# Fitting a nanobody to a helical face of HypA

The site on hydrogenase maturation factor HypA, from Actinomycetes, poses a mixed chemical problem. Its helices expose phenylalanine and leucine side chains close to aspartates and glutamates. A binder has to cover the greasy surface while leaving the neighbouring carboxylates either water or polar partners.

Target sequence: MHELAIAESIVDAVCDKAVGRRVHRVTLRVGALTAVVPEAMRFCFDLAVEGTVADGAALEIVELPGAASCRSCGATVMLESPILLCSCGSADLAVTAGRELQIVSMEVG

Starting nanobody: QVQLVESGGGLVQAGDSLRLSCAASGLTGRLHYMGWFRQAPGREREFVASIDDSGTPTYGTDSVKGRFAISRDNAKNTMYLQMNSLKPEDTAVYYCAATRKDEWGYPSSYWGQGTQVTVSS

Here is the predicted structure of the unmutated complex.
């Protein structure tokens, strides 16, 4: 995952939606399974906003944990531990959360 | 006015170490973030490491795995990247980048010209 390329894509999307208005804050939702490093994203965001309507905008990052559903018993498994195993003994898991990389909101004006 | 100049690149063998330096000149204030990116031929520029003005480092999750160490000397406006246990996949042009914020939160960003690191097997 390349934080600089991601930051550039985010800024492009933000500027497209701003329609010429100044952007003061951008809020991102970032899942634990994305391998995105939040402080690297903040640095890359600062680099990417230069010369745009988002120049000087605050970046808020909301980190979300990973989660999966067991295909054998239907239980929810939180992916906060190195053990990727359902309590029923199955390792057959479908990821349900933790891959988020999305703009939640932006403040303009 | 502000210039970032990288140095310390070169040709080394796998397992060797290199220390990169990035010196900033032309400043009338302090840099906020300083950091390293690298670009191999045909690939996108990749984040390697950064360090804030308090000296707190951040590393890329997959690319450096405890082999690289970033540091900075705020008095000299110079940043360093110690690269240990180099591998052929570390071969790239290494770019220094930095940001400065004024009192209103507006960043100015700066990029160096790059220094080549080549690791042969």
């Amino acid at each position: 995952m390349h934080e600089l390329a991601i930051a550039e894509s985010i800024v492009d999307a933000v500027c497209d939606k701003a329609v010429g208005r100044r952007v003061h804050r951008v809020t991102l939702r970032v899942g634990a399974l994305t391998a995105v490093v939040p402080e690297a994203m903040r640095f890359c965001f600062d680099l990417a906003v230069e010369g745009t309507v988002a120049d000087g905008a605050a970046l808020e990052i909301v980190e979300l944990p990973g989660a999966a559903s067991c295909r054998s018993c239907g239980a929810t498994v939180m992916l906060e531990s190195p053990i990727l195993l359902c309590s029923c003994g199955s390792a057959d898991l479908a990821v349900t959360a933790g891959r988020e990389l999305q703009i939640v909101s932006m403040e303009v004006g | 006015q502000v210039q970032l100049v990288e140095s310390g690149g070169g040709l080394v063998q796998a397992g060797d170490s290199l220390r990169l330096s990035c010196a900033a000149s032309g400043l009338t204030g302090r840099l906020h973030y300083m950091g390293w990116f690298r670009q191999a031929p045909g690939r996108e520029r990749e984040f390697v490491a950064s360090i804030d003005d308090s000296g707190t480092p951040t590393y890329g999750t997959d690319s450096v795995k405890g082999r690289f160490a970033i540091s900075r000397d705020n008095a000299k406006n110079t940043m360093y990247l110690q690269m240990n246990s180099l591998k052929p996949e570390d071969t790239a042009v290494y770019y220094c980048a930095a940001t400065r914020k004024d009192e209103w939160g507006y960043p100015s960003s700066y990029w160096g010209q790059g220094t080549q690191v080549t690791v042969s097997s």

All structures and binding effects described here are computed estimates that only experiments could confirm. Numbering is sequential along each chain and follows no antibody scheme. Each trial modifies the baseline, meaning the best design so far, and is compared with it.

At the start, the binder's framework residues Phe37, Phe47 and Trp111 together cover target Leu4, Ala40, Phe43, Cys44 and Leu47. Binder Tyr33 in CDR1 hydrogen-bonds to target Glu39, while CDR3 lies over target Phe43, Leu47 and Glu50.

## Trial 1: S109I

Binder Ser109, in CDR3, rests against target Leu47 and hydrogen-bonds to Glu50 through both backbone and side chain. Isoleucine is predicted to be very harmful, and the baseline stands. No reliable binding arrangement emerges. Isoleucine removes the hydroxyl, and its extra bulk probably crowds the site.

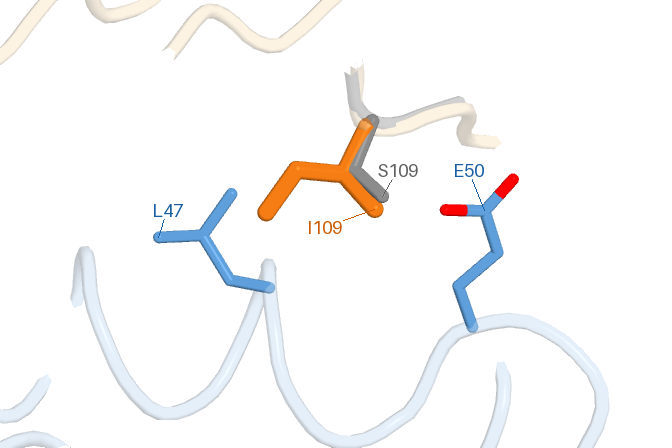
S109I is overlaid on the earlier pose, with the old side chain gray, the new one orange, and target Leu47 and Glu50 blue. Here and below, any dashes link polar atoms that lie close in one sampled model; a bond that most other predictions lack is treated as absent in the text.

## Trial 2: P107Y

Tyrosine replaces binder Pro107, a CDR3 residue that grazes target Asp46, Glu50, Asp55 and Gly56. The predicted effect is strongly negative, so proline stays. The variant cannot be placed with confidence, perhaps because a large aromatic ring has no room at this acidic rim.

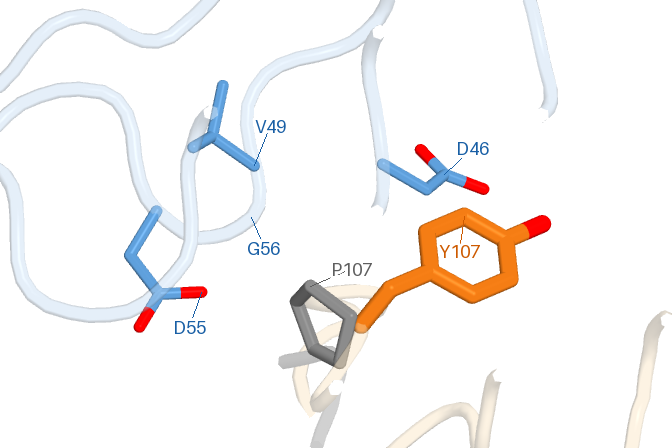
P107Y is superimposed on the earlier pose beside target Asp46, Val49, Asp55 and Gly56.

## Trial 3: S109T

Threonine preserves the hydroxyl that binder Ser109 offers target Glu50, and adds a methyl group near target Leu47. It is predicted to diminish binding sharply and is discarded. The complex has no dependable geometry. A hydroxyl alone appears insufficient, which points to size or branching as the difficulty.

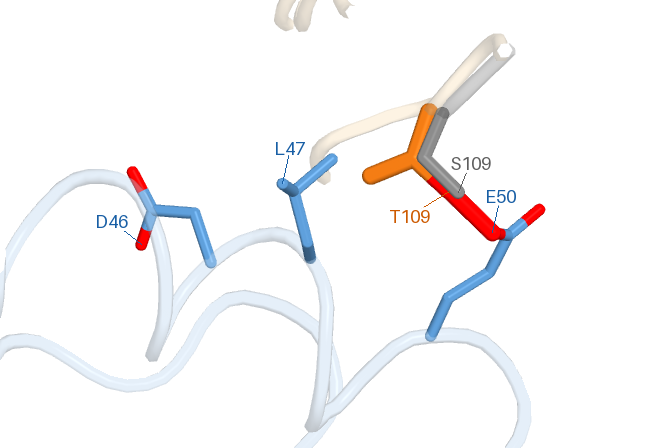
S109T is shown with target Asp46, Leu47 and Glu50.

## Trial 4: Y59D/W104R

Two binder aromatics become charged: CDR2 Tyr59, which skims target Val37, and CDR3 Trp104, which has no persistent target contact. The pair is predicted to be helpful and enters the baseline.

Neither new residue steadily touches HypA. Binder Thr58 also loses contact with target Ala40, and binder Ser109 loses its hydrogen bonds to target Glu50. The contacts do not explain the gain, and neither substitution can be credited alone.

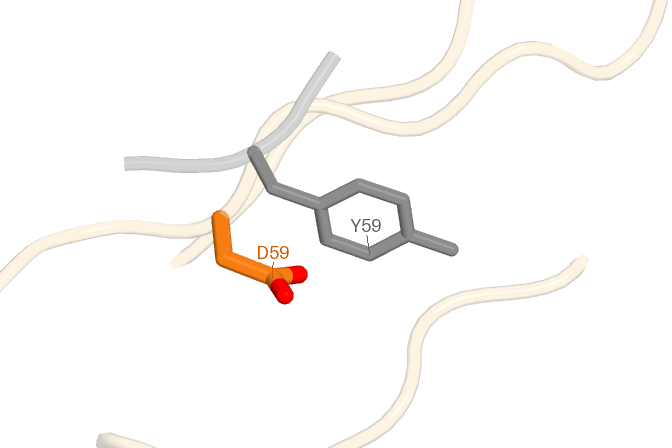
Y59D is shown with no target residue near enough to draw.

## Trial 5: T58D

Binder Thr58, in CDR2, leans on target Val37. With aspartate here, the design is predicted to bind much worse, so threonine is retained. No trustworthy placement results. A carboxylate is probably a poor neighbour for valine and may also be repelled by target Glu39.

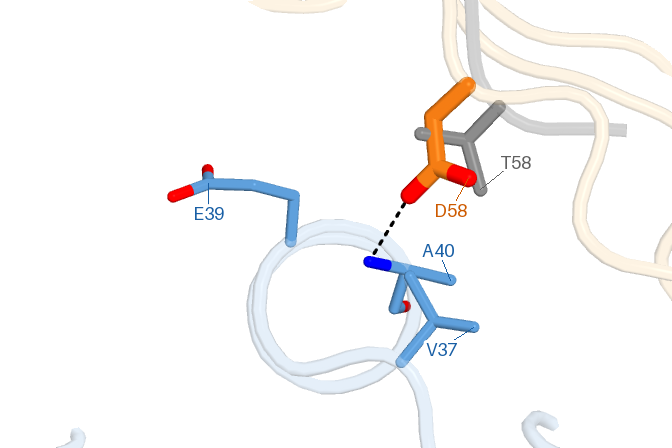
T58D appears alongside target Val37, Glu39 and Ala40.

## Trial 6: Y106R

Arginine takes the place of binder Tyr106, which lies in CDR3 against target Ala58. The substitution is predicted to be harmless but offers no clear gain, and the baseline is unchanged. Arg106 only brushes target Gly56, while binder Thr58 and Thr61 gain contacts with target Glu39 and Met1, respectively. The aromatic ring seems dispensable, or its loss is offset elsewhere.

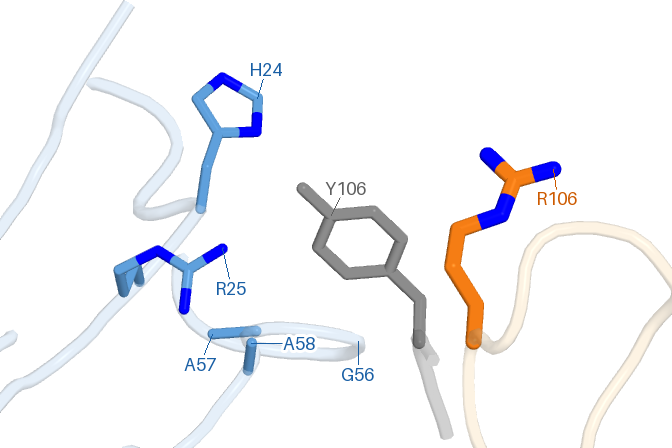
Y106R is drawn with target His24, Arg25, Gly56, Ala57 and Ala58.

## Trial 7: S109L

In the current baseline, binder Ser109 contacts target Leu47 without bonding to Glu50. Changing it to leucine has a strongly negative predicted effect, and serine stays. The binder finds no convincing position. With no Glu50 bonds to lose this time, bulk is the likelier cause.

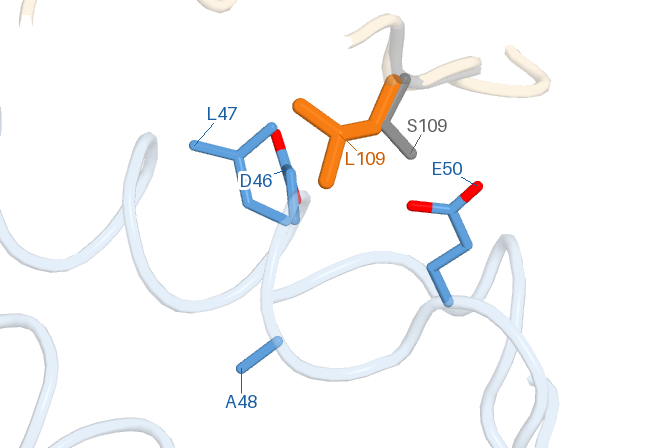
S109L is overlaid on the earlier pose near target Asp46, Leu47, Ala48 and Glu50.

## Trial 8: G35I/S50D/Y106K

Binder Gly35 in CDR1 lightly touches target Phe43, binder Ser50 in CDR2 sits against the same ring, and binder Tyr106 meets target Ala58. Together the substitutions are predicted to be very harmful, and none is kept. The new contacts cannot be assigned reliably. Bulk and charge beside Phe43 are plausible causes, though their effects are not separated.

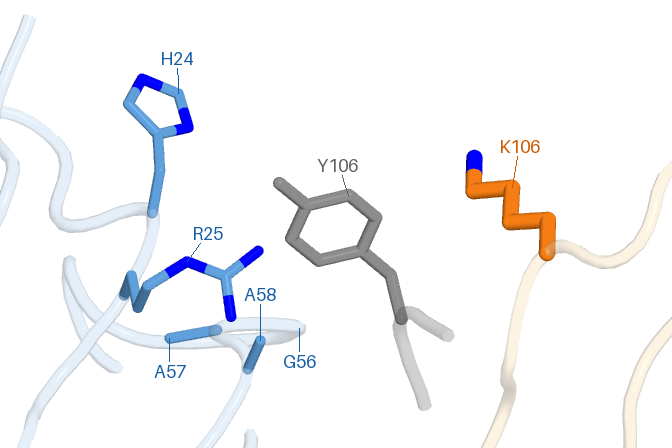
Y106K is placed on the earlier pose with target His24, Arg25, Gly56, Ala57 and Ala58.

## Trial 9: G35P/S50Y/T99S

All three binder positions border target Phe43, and CDR3 Thr99 also contacts target Leu47. The variant is predicted to bind far worse, leaving the baseline in place. No well-defined complex emerges. Proline could distort the strand, tyrosine could crowd Phe43, and serine gives up a methyl group, but the blame cannot be divided.

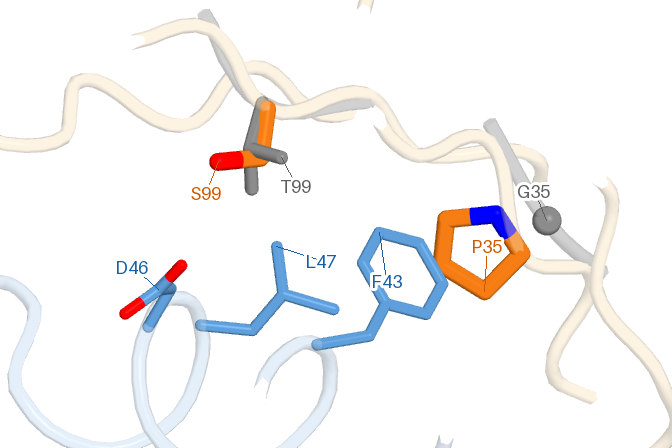
T99S and G35P are superimposed on the earlier pose beside target Phe43, Asp46 and Leu47.

## Trial 10: M34Y

Binder Met34, in CDR1, makes only marginal contact with target Phe43. Tyrosine is predicted to diminish binding and is not adopted. Its contact with Phe43 is just as marginal, so the interface offers no explanation. This position usually points into a nanobody's core, where a larger ring might disturb the loop.

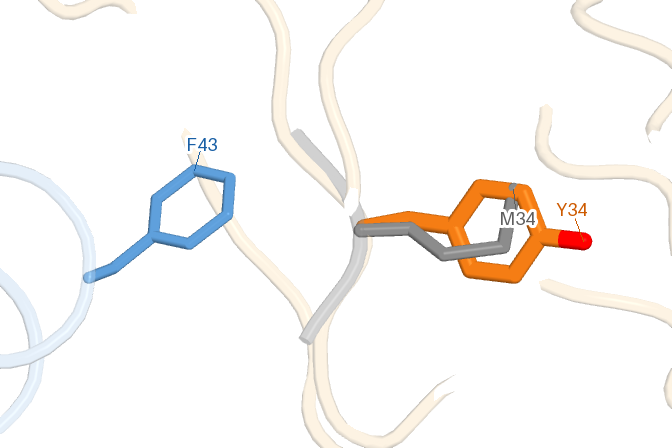
M34Y is shown next to target Phe43.

## Trial 11: T58M/P107Q

Binder Thr58 contacts target Val37, and binder Pro107 now sits against target Asp46 and Gly56. Lengthening both side chains is predicted to be very harmful, and the pair is dropped. The binding geometry is uncertain. Either residue may be too long for its space.

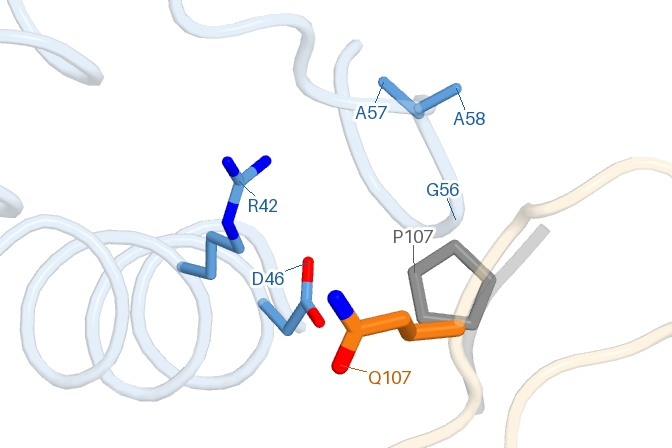
P107Q is overlaid on the earlier pose with target Arg42, Asp46, Gly56, Ala57 and Ala58.

## Trial 12: P107S

Binder Pro107, still against target Asp46 and Gly56, becomes serine. This is predicted to boost binding greatly, and the variant becomes the baseline.

The backbone of Ser107 hydrogen-bonds to target Asp55. Proline lacks an amide hydrogen, so serine probably helps by supplying that donor without the bulk of tyrosine or glutamine. Farther away, binder Glu46 and the backbone of binder Phe47 gain hydrogen bonds to the backbone of target Met1, while Phe47 loses contact with target Cys44. These changes may also contribute.

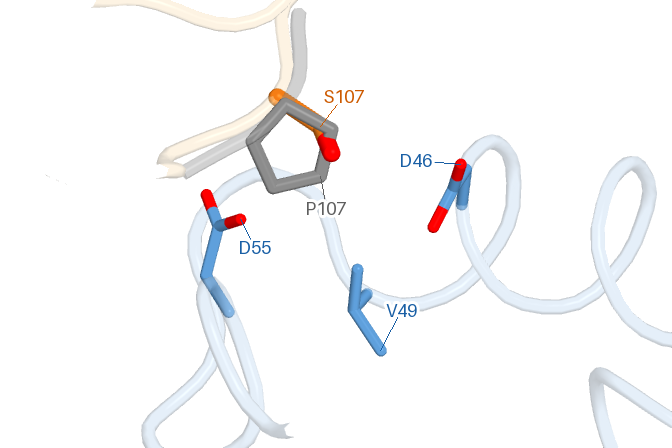
P107S is shown with target Asp46, Val49 and Asp55, with the old binder laid onto the new pose.

## Trial 13: L31F/K101R/Y106L

Binder Leu31 in CDR1 has no lasting target contact. In CDR3, Lys101 forms a salt bridge with target Asp46, and Tyr106 now rests on target Asp55. The predicted effect of the three substitutions is positive, and all are carried forward.

Arg101 keeps the salt bridge and adds a hydrogen bond to the backbone of target Ala57. Leu106 maintains the Asp55 contact, and Phe31 has no steady partner. Binder Ser107 gains a hydrogen bond to the backbone of target Asp46, while binder Ala97 loses target Leu47. Arginine's additional donors are a plausible reason, but no variant isolates them.

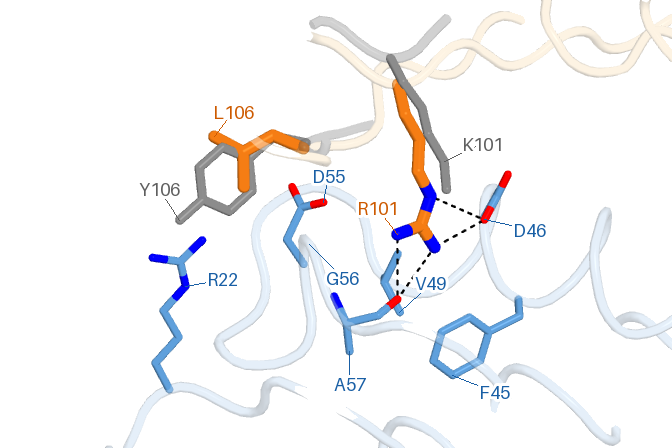
K101R and Y106L appear among target Arg22, Phe45, Asp46, Val49, Asp55, Gly56 and Ala57.

## Trial 14: S108T

Binder Ser108, in CDR3, just reaches target Glu50. Threonine is predicted to be neutral, so the baseline keeps serine. Thr108 makes the same glancing contact, suggesting that there is room for a methyl group here but little for it to do.

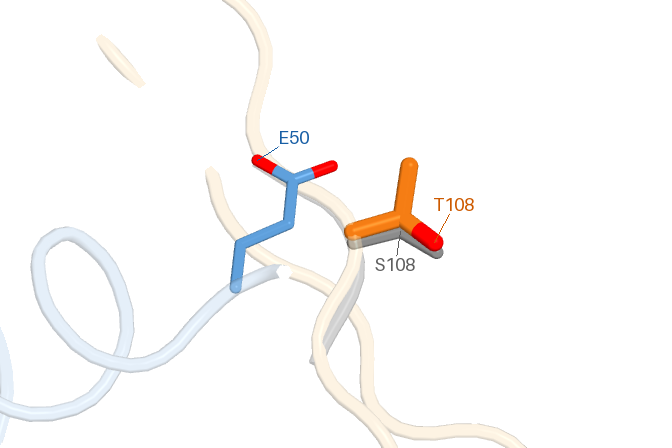
S108T is drawn beside target Glu50.

## Trial 15: G35L

Binder Gly35, at the edge of target Phe43, changes to leucine on its own. The design is predicted to bind much worse and is set aside. It has no reliable docked arrangement. Glycine probably leaves space that the target's ring needs, which would also fit the earlier variants carrying isoleucine or proline here.

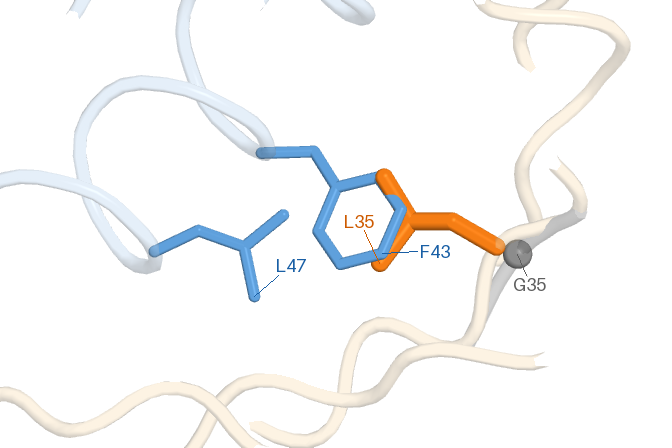
G35L is superimposed on the earlier pose near target Phe43 and Leu47.

## Trial 16: L106Q/S109Y

Binder Leu106 contacts target Asp55. Binder Ser109 lies against target Leu47 and, in this baseline, again makes its hydrogen bonds to Glu50. The two substitutions are predicted to diminish binding severely and are not kept.

The binder shifts on the target. Gln106 hydrogen-bonds to the backbone of target His24, while Tyr109 lies against target Glu50 and Asp55 and bonds to the latter. Some hydrophobic contacts return, but the Glu50 hydrogen bonds disappear, as do those from binder Arg101 and Ser107 to the target backbone. Tyrosine may push CDR3 out of place, consistent with the other substitutions at 109, although glutamine could share the responsibility.

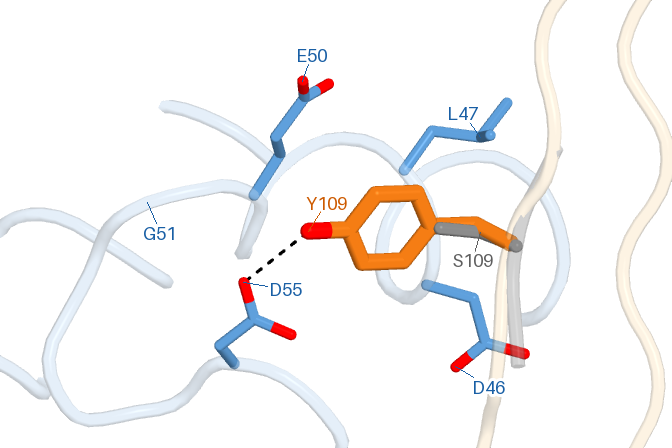
S109Y is shown with target Asp46, Leu47, Glu50, Gly51 and Asp55, with the old binder laid onto the new pose.

## The resulting design: L31F/Y59D/K101R/W104R/Y106L/P107S

The best design is the baseline from trial 13. It is predicted to bind far better than the starting nanobody, and its interface is modelled with confidence.

Final sequence: QVQLVESGGGLVQAGDSLRLSCAASGLTGRFHYMGWFRQAPGREREFVASIDDSGTPTDGTDSVKGRFAISRDNAKNTMYLQMNSLKPEDTAVYYCAATRRDERGLSSSYWGQGTQVTVSS

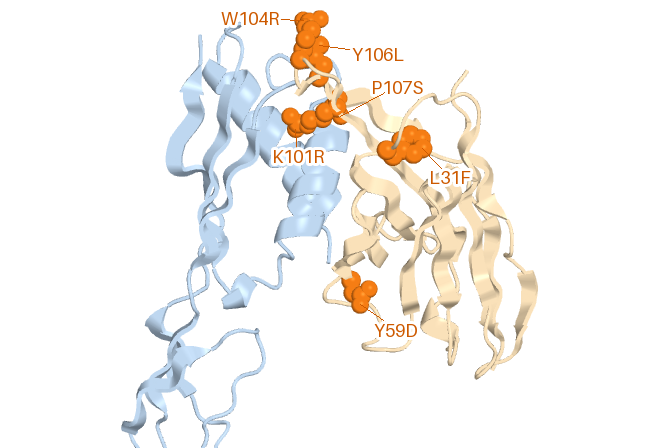
The whole complex shows HypA in pale blue and the binder in pale orange, with side chains that differ from the start as orange spheres.

## What this target wants from a binder

The predictions favor an aromatic surface over target Leu4, Phe43 and Leu47, supplied by binder Tyr33, Phe37, Phe47 and Trp111. Their roles rest on modelled contacts, since none is substituted. Small, uncharged binder residues Gly35, Ser50 and Thr99 accompany them around Phe43, though only Gly35 is tested alone.

Along the acidic rim, the predictions favor well-placed hydrogen-bond donors. Binder Tyr33 pairs with target Glu39, binder Arg101 with target Asp46, the backbone of binder Ser107 with target Asp55, and binder Ser109 with target Glu50. Serine at 107 is the only predicted gain traced to a single substitution. Binder positions 106 and 108 look more tolerant, and the benefit of Y59D/W104R remains unexplained.

The predictions argue against adding a bulky side chain at binder position 35, an aromatic ring at 34 or 107, or aspartate at 58. At 109 they favor keeping serine, since every larger residue tried, even threonine, comes with much worse predicted binding.